Scientist: The target is a bacterial polymerase nucleotidyl transferase domain-containing protein: MTPDADRRRMVTMSELRRRRADVYAIARRYGVSNIRVFGSVARAEADNASDVDLLVDLAPGRGLFDLGGFISDTEATLNVHVDVTTVAGLRPRLRPRVLAEAVAL

The starting design is a 78-residue minibinder: SFLGQLKMLRDTLAIYHNETDPKERLKLKRRLRFAVKMMMKQNGLTQKELAANVKQRAGGPLGEQQILDAIKEIMQPD

Backbone model:
Amino acid sequence: MTPDADRRRMVTMSELRRRRADVYAIARRYGVSNIRVFGSVARAEADNASDVDLLVDLAPGRGLFDLGGFISDTEATLNVHVDVTTVAGLRPRLRPRVLAEAVAL
Amino acid sequence: SFLGQLKMLRDTLAIYHNETDPKERLKLKRRLRFAVKMMMKQNGLTQKELAANVKQRAGGPLGEQQILDAIKEIMQPD
């Protein structure tokens, strides 16, 4: 069975996990590791307008252009919008909440 | 460093400017969008100010207006 065409852009944790190997192959190219999902996908509340929110670690010496490349290639592979942040990039007040809800990819 | 980021932006914008394959241009656009957005946010800069900083501090073959036009295009939704 195929999903409704209007809802094909929704991404679930199960769908992301099926693509785990592809996402981690991209991550290795850009020095990205420890990929976790948070936000609406992690809470099973995503709709067709939702981004996939990823929390990652970035290797020393890597920067904004590596994160940008990871985002670009991951969006192309998954055909959905992806947002990426690091723990340091989270506002301190939000950090415990995001870490508590984050689910390993 | 910010100067290192400006030099990387200069070089990546030159690649984007010359890329003719629509699929590769889209990939570069999305990569650049994240970096440009973060550079503006982290430094409190407008698009015009970022373009000026790229040209004045990093140089390169593109003129300041060309850099600004590229930044505007990159920031537009796909």

Where do they meet?

Colleague: Along a target helix with hydrophobic L64, F65, L67 and I71, and a flat patch at G68 and G69. The binder's first helix puts M8 and L9 against target F65. Its second lays R31, F34, A35 and M38 along the site, while R30 pairs with target E75. All structures and outcomes here are computed predictions, not measurements.

Scientist: The first trial is R30H+F34W. Binder R30 makes that salt bridge, and F34 rests on target L64, L67, G68 and I71. What happens?

Colleague: A large predicted loss, with no reliable placement of the binder. Histidine is shorter than arginine and mostly uncharged, so it probably gives up the bridge, while tryptophan may crowd the helix.

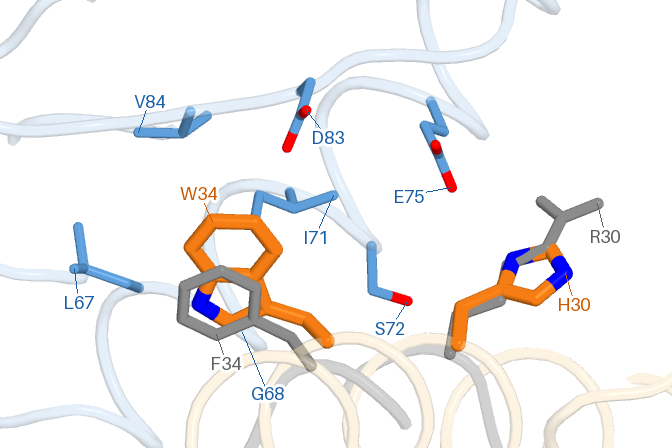
R30H+F34W near target L67, I71 and E75, with old side chains gray, new ones orange and target residues blue. Throughout, dashed lines are the polar contacts of just the one model drawn; the description keeps to bonds found in a majority of the models.

Scientist: And F34W alone, on the same hydrophobic patch?

Colleague: It is predicted to impair binding, though less severely. The pose is again uncertain. The double ring seems to fit poorly, and the comparison suggests that R30H adds a cost of its own.

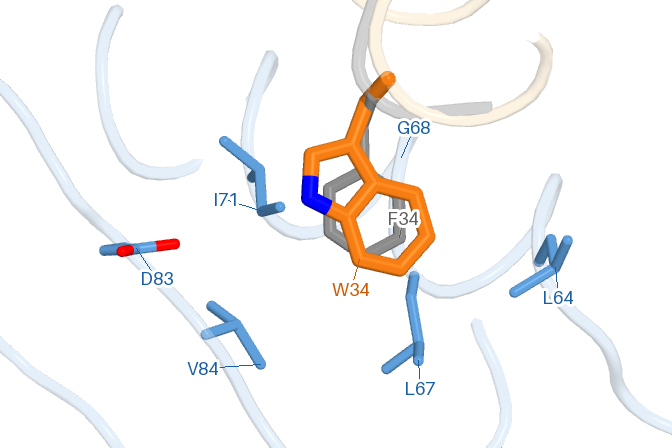
F34W beside target L64, L67, G68 and I71.

Scientist: What if F34M offers those residues a methionine?

Colleague: That is expected to reduce affinity sharply, and no dependable complex emerges. Hydrophobicity alone seems insufficient: a flat ring can lie over target G68 in a way a flexible chain may not.

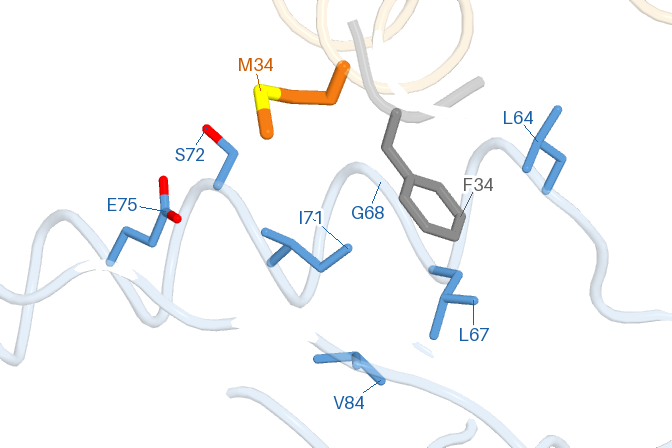
F34M with target L64, L67, G68 and I71.

Scientist: In R31Y+Q42T, binder R31 lies across target G68, G69 and S72, and Q42, farther along the second helix, grazes target L64. How does the pair fare?

Colleague: It is predicted to be very damaging, leaving the binding mode unresolved. A rigid ring may not settle where arginine bends, but the two effects cannot be separated.

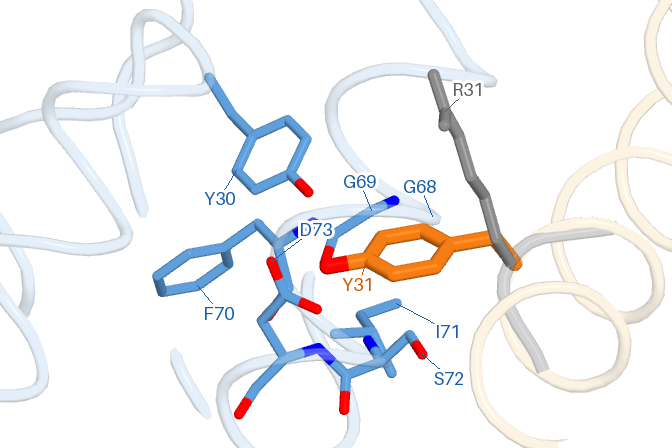
R31Y, overlaid on the earlier design's pose, near target G68, G69 and S72.

Scientist: What about M8K? That methionine leans on target F65.

Colleague: A predicted gain, and this becomes the reference, the design that further replacements build on. K8 still touches target F65, and binder L32 joins it. Lysine's carbon chain can plausibly cover the ring while its charged tip stays in water.

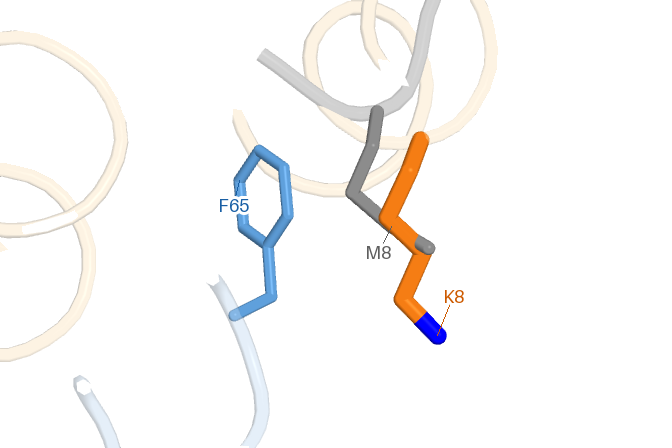
M8K next to target F65.

Scientist: R31F+Q42I replaces the arginine over target G68 and G69 and the glutamine at the edge of target L64. What follows?

Colleague: A large predicted loss, without a trustworthy pose. An aromatic ring may be too bulky this close to the target backbone, although Q42I could contribute.

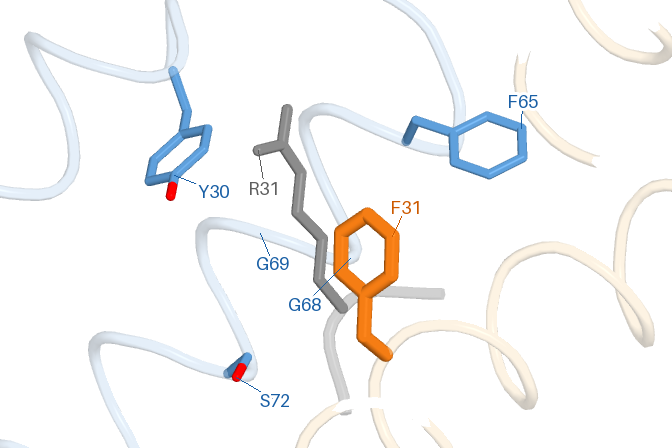
R31F near target F65, G68, G69 and S72.

Scientist: Binder L9 sits against target F65. What does L9I do?

Colleague: It is predicted to impair binding severely, and the binder has no clear placement. Isoleucine branches nearer the backbone, which might disturb helix packing, but the contacts do not explain so large an effect.

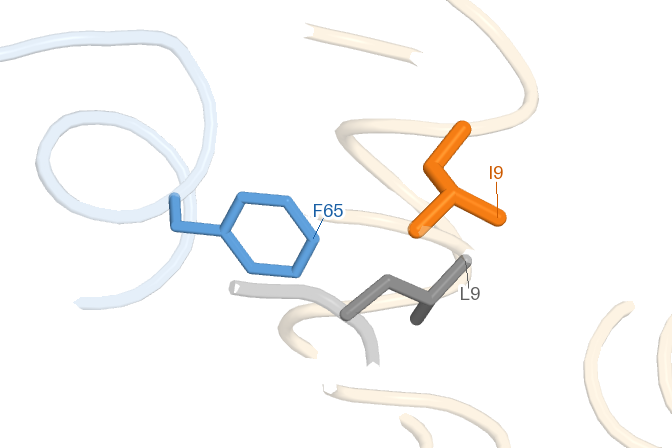
L9I beside target F65.

Scientist: And M39V+Q42L in the second helix? In the reference, M39 touches target F65, and Q42 skims target L64.

Colleague: The pair is expected to reduce affinity. Both new side chains only brush target L64, and position 39 loses its contact with F65, probably because valine lacks methionine's reach.

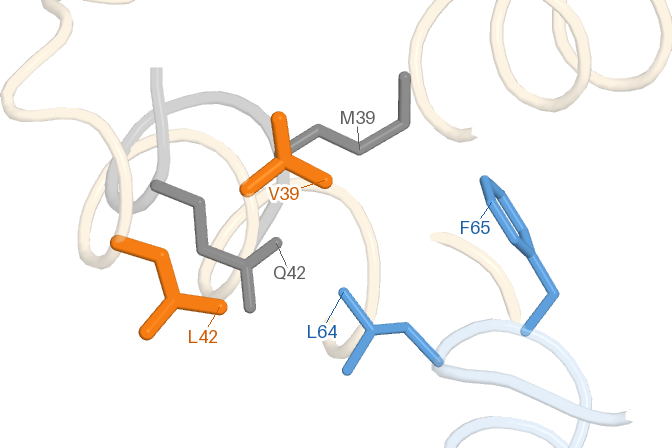
M39V+Q42L with target L64 and F65.

Scientist: A35L+Q42K changes that glutamine again, along with the alanine tucked against target L64 and F65. What is the result?

Colleague: A heavy predicted loss, with no convincing docked arrangement. Leucine may overfill the space between the helices, though the lysine's share is unknown.

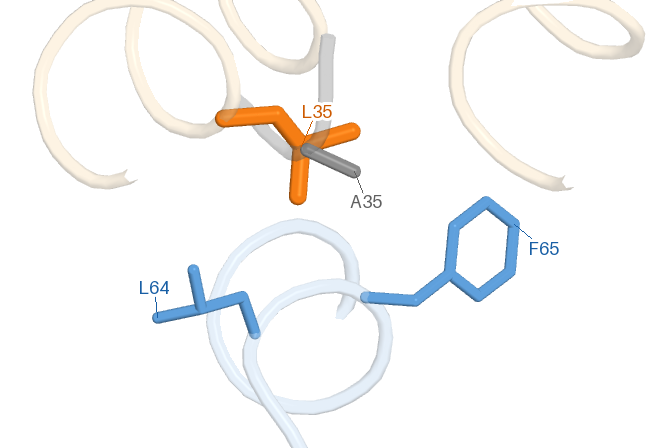
A35L facing target L64 and F65.

Scientist: How about F34Y, adding a hydroxyl to the ring on target L64, L67, G68 and I71?

Colleague: It is predicted to be tolerated, with essentially no change, so the reference keeps F34. Tyrosine touches the same residues, suggesting that the single six-membered ring is what fits.

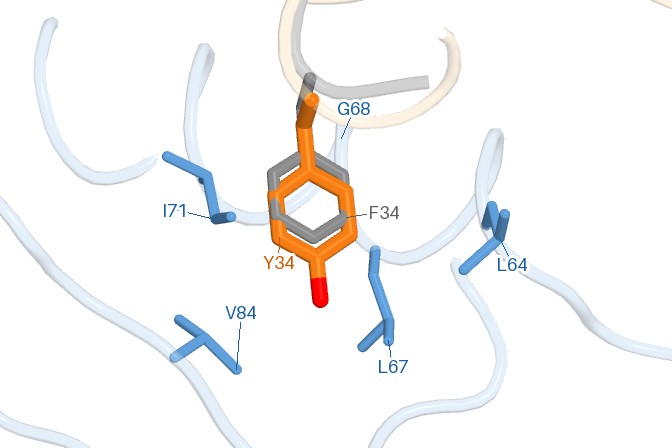
F34Y among target L64, L67, G68 and I71.

Scientist: Binder K8 contacts target F65, and A35 contacts target L64 and F65. What comes of K8E+A35V?

Colleague: It is predicted to improve binding greatly and becomes the reference. Both positions keep their partners. Binder L32 leaves target F65, while binder K27 gains a salt bridge to target D73, a backbone hydrogen bond with S72 and contact with A76. Valine may fill the gap more snugly, and glutamate may suit the positively charged binder, but neither can take sole credit.

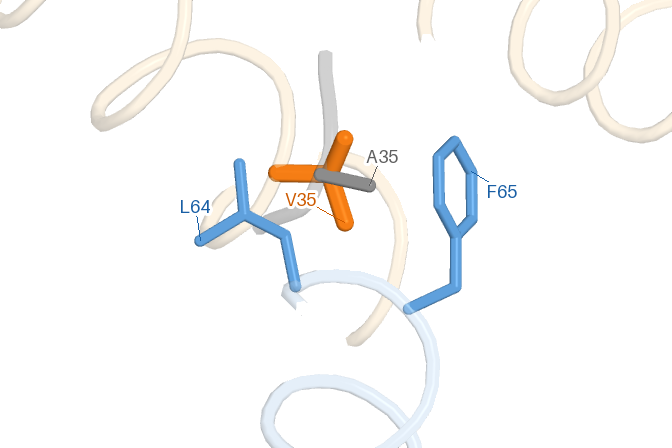
A35V facing target L64 and F65.

Scientist: V35G removes that side chain from target L64 and F65. What is the effect?

Colleague: Affinity is expected to fall steeply. Glycine scarcely reaches either residue, binder K27 loses its target contacts, and binder L32 returns to F65. Glycine probably leaves a cavity and loosens the helix.

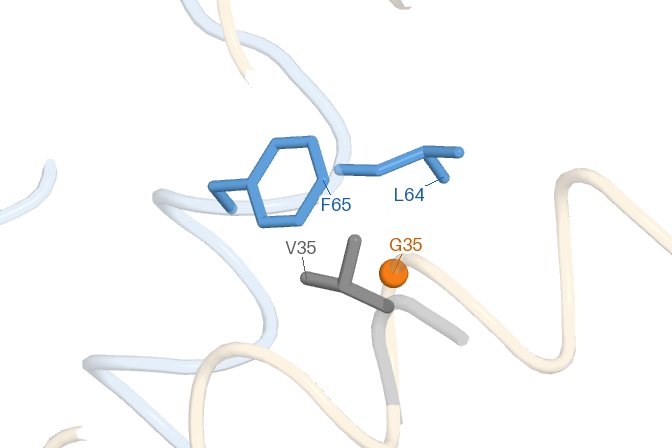
V35G beside target L64 and F65.

Scientist: And R31Y+V35M? Binder R31 now hydrogen-bonds to the backbone of target F65 and covers G68 and G69, while V35 meets target L64 and F65.

Colleague: This is predicted to be highly damaging, and no pose is credible. Both replacements put bulk where the helices approach closely, so either might push them apart.

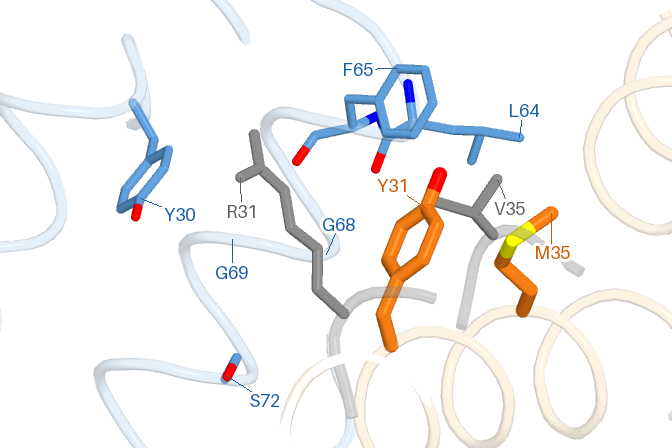
R31Y+V35M near target L64, F65, G68 and G69.

Scientist: T20K+G63S alters two binder loop residues without lasting target contacts. Does it matter?

Colleague: The prediction is about neutral, and the reference stays. Neither new residue engages the target, which is the likely reason. Binder T12 loses a contact with target F65 at no apparent cost.

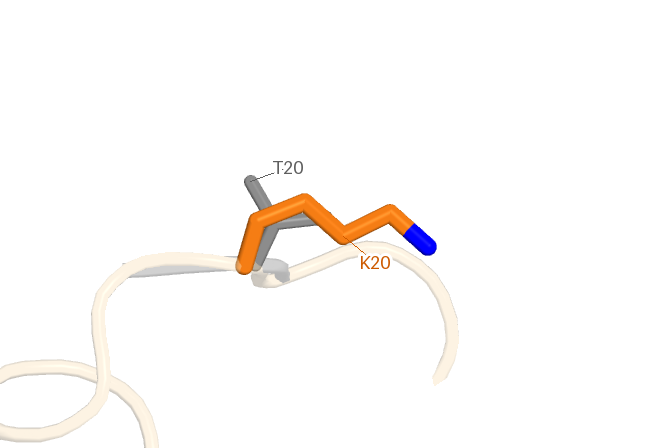
T20K in a binder loop, with no target residue close enough to draw.

Scientist: What about R31K, replacing the arginine that bonds to target F65's backbone and spans the two glycines?

Colleague: It is expected to enhance affinity and is carried forward. K31 lies against target F65, G68 and G69 without that hydrogen bond, and binder L9 and T12 draw away from F65. Lysine's slimmer end may fit the flat patch better, though the contacts alone do not explain the gain.

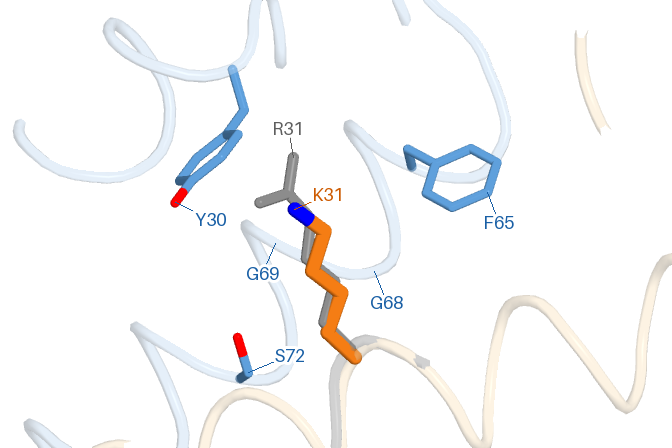
R31K with target F65, G68, G69 and S72.

Scientist: In L9Y+F34V, binder L9 now only grazes target F65, while F34 still covers target L64, L67, G68 and I71. How does that go?

Colleague: A large predicted loss, with the binder's position undetermined. Valine probably cannot span the patch as a ring does, and tyrosine at position 9 may add crowding.

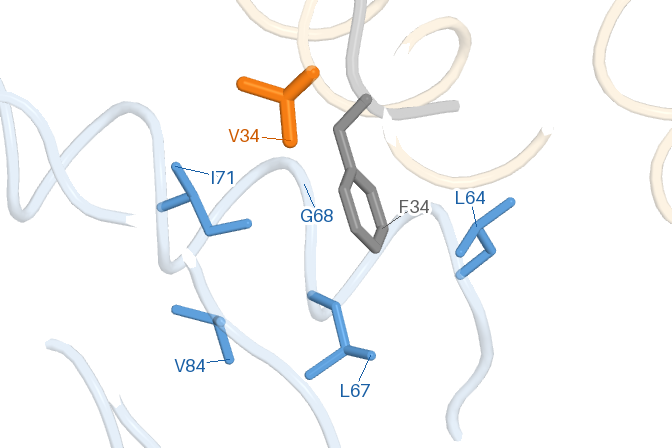
F34V near target L64, L67, G68 and I71.

Scientist: Which design is best overall?

Colleague: The one carrying M8E+R31K+A35V relative to the start, a large predicted gain with a confidently modelled interface: SFLGQLKELRDTLAIYHNETDPKERLKLKRKLRFVVKMMMKQNGLTQKELAANVKQRAGGPLGEQQILDAIKEIMQPD

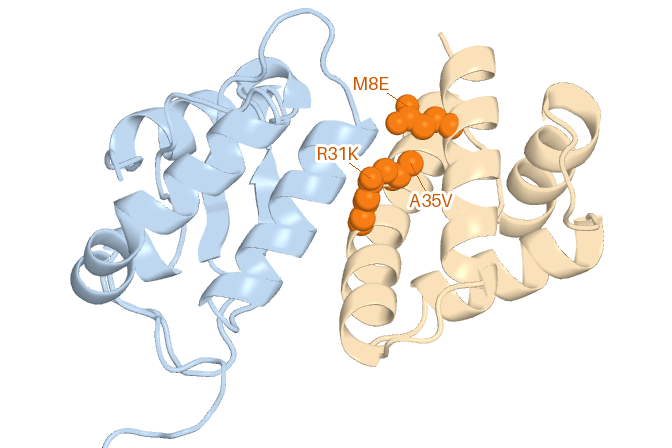
The final complex, with the target pale blue, the binder pale orange and the M8E+R31K+A35V side chains as orange spheres.

Scientist: So what does this target want from a binder?

Colleague: The predictions favor closely fitted hydrophobic cover from target L64 to I71. On the binder, that means phenylalanine or tyrosine at 34, compact valine at 35, and slender lysine at 31 over the glycines, with M38 against target L64. Binder E8, favored together with V35, flanks target F65. At the rim, binder K27 and R30 supply positive charges for target D73 and E75.

They argue against tryptophan or methionine at 34, glycine at 35 and isoleucine at 9. Aromatics at 31, longer side chains at 35 and histidine at 30 also look unfavorable, though those appear only in paired replacements.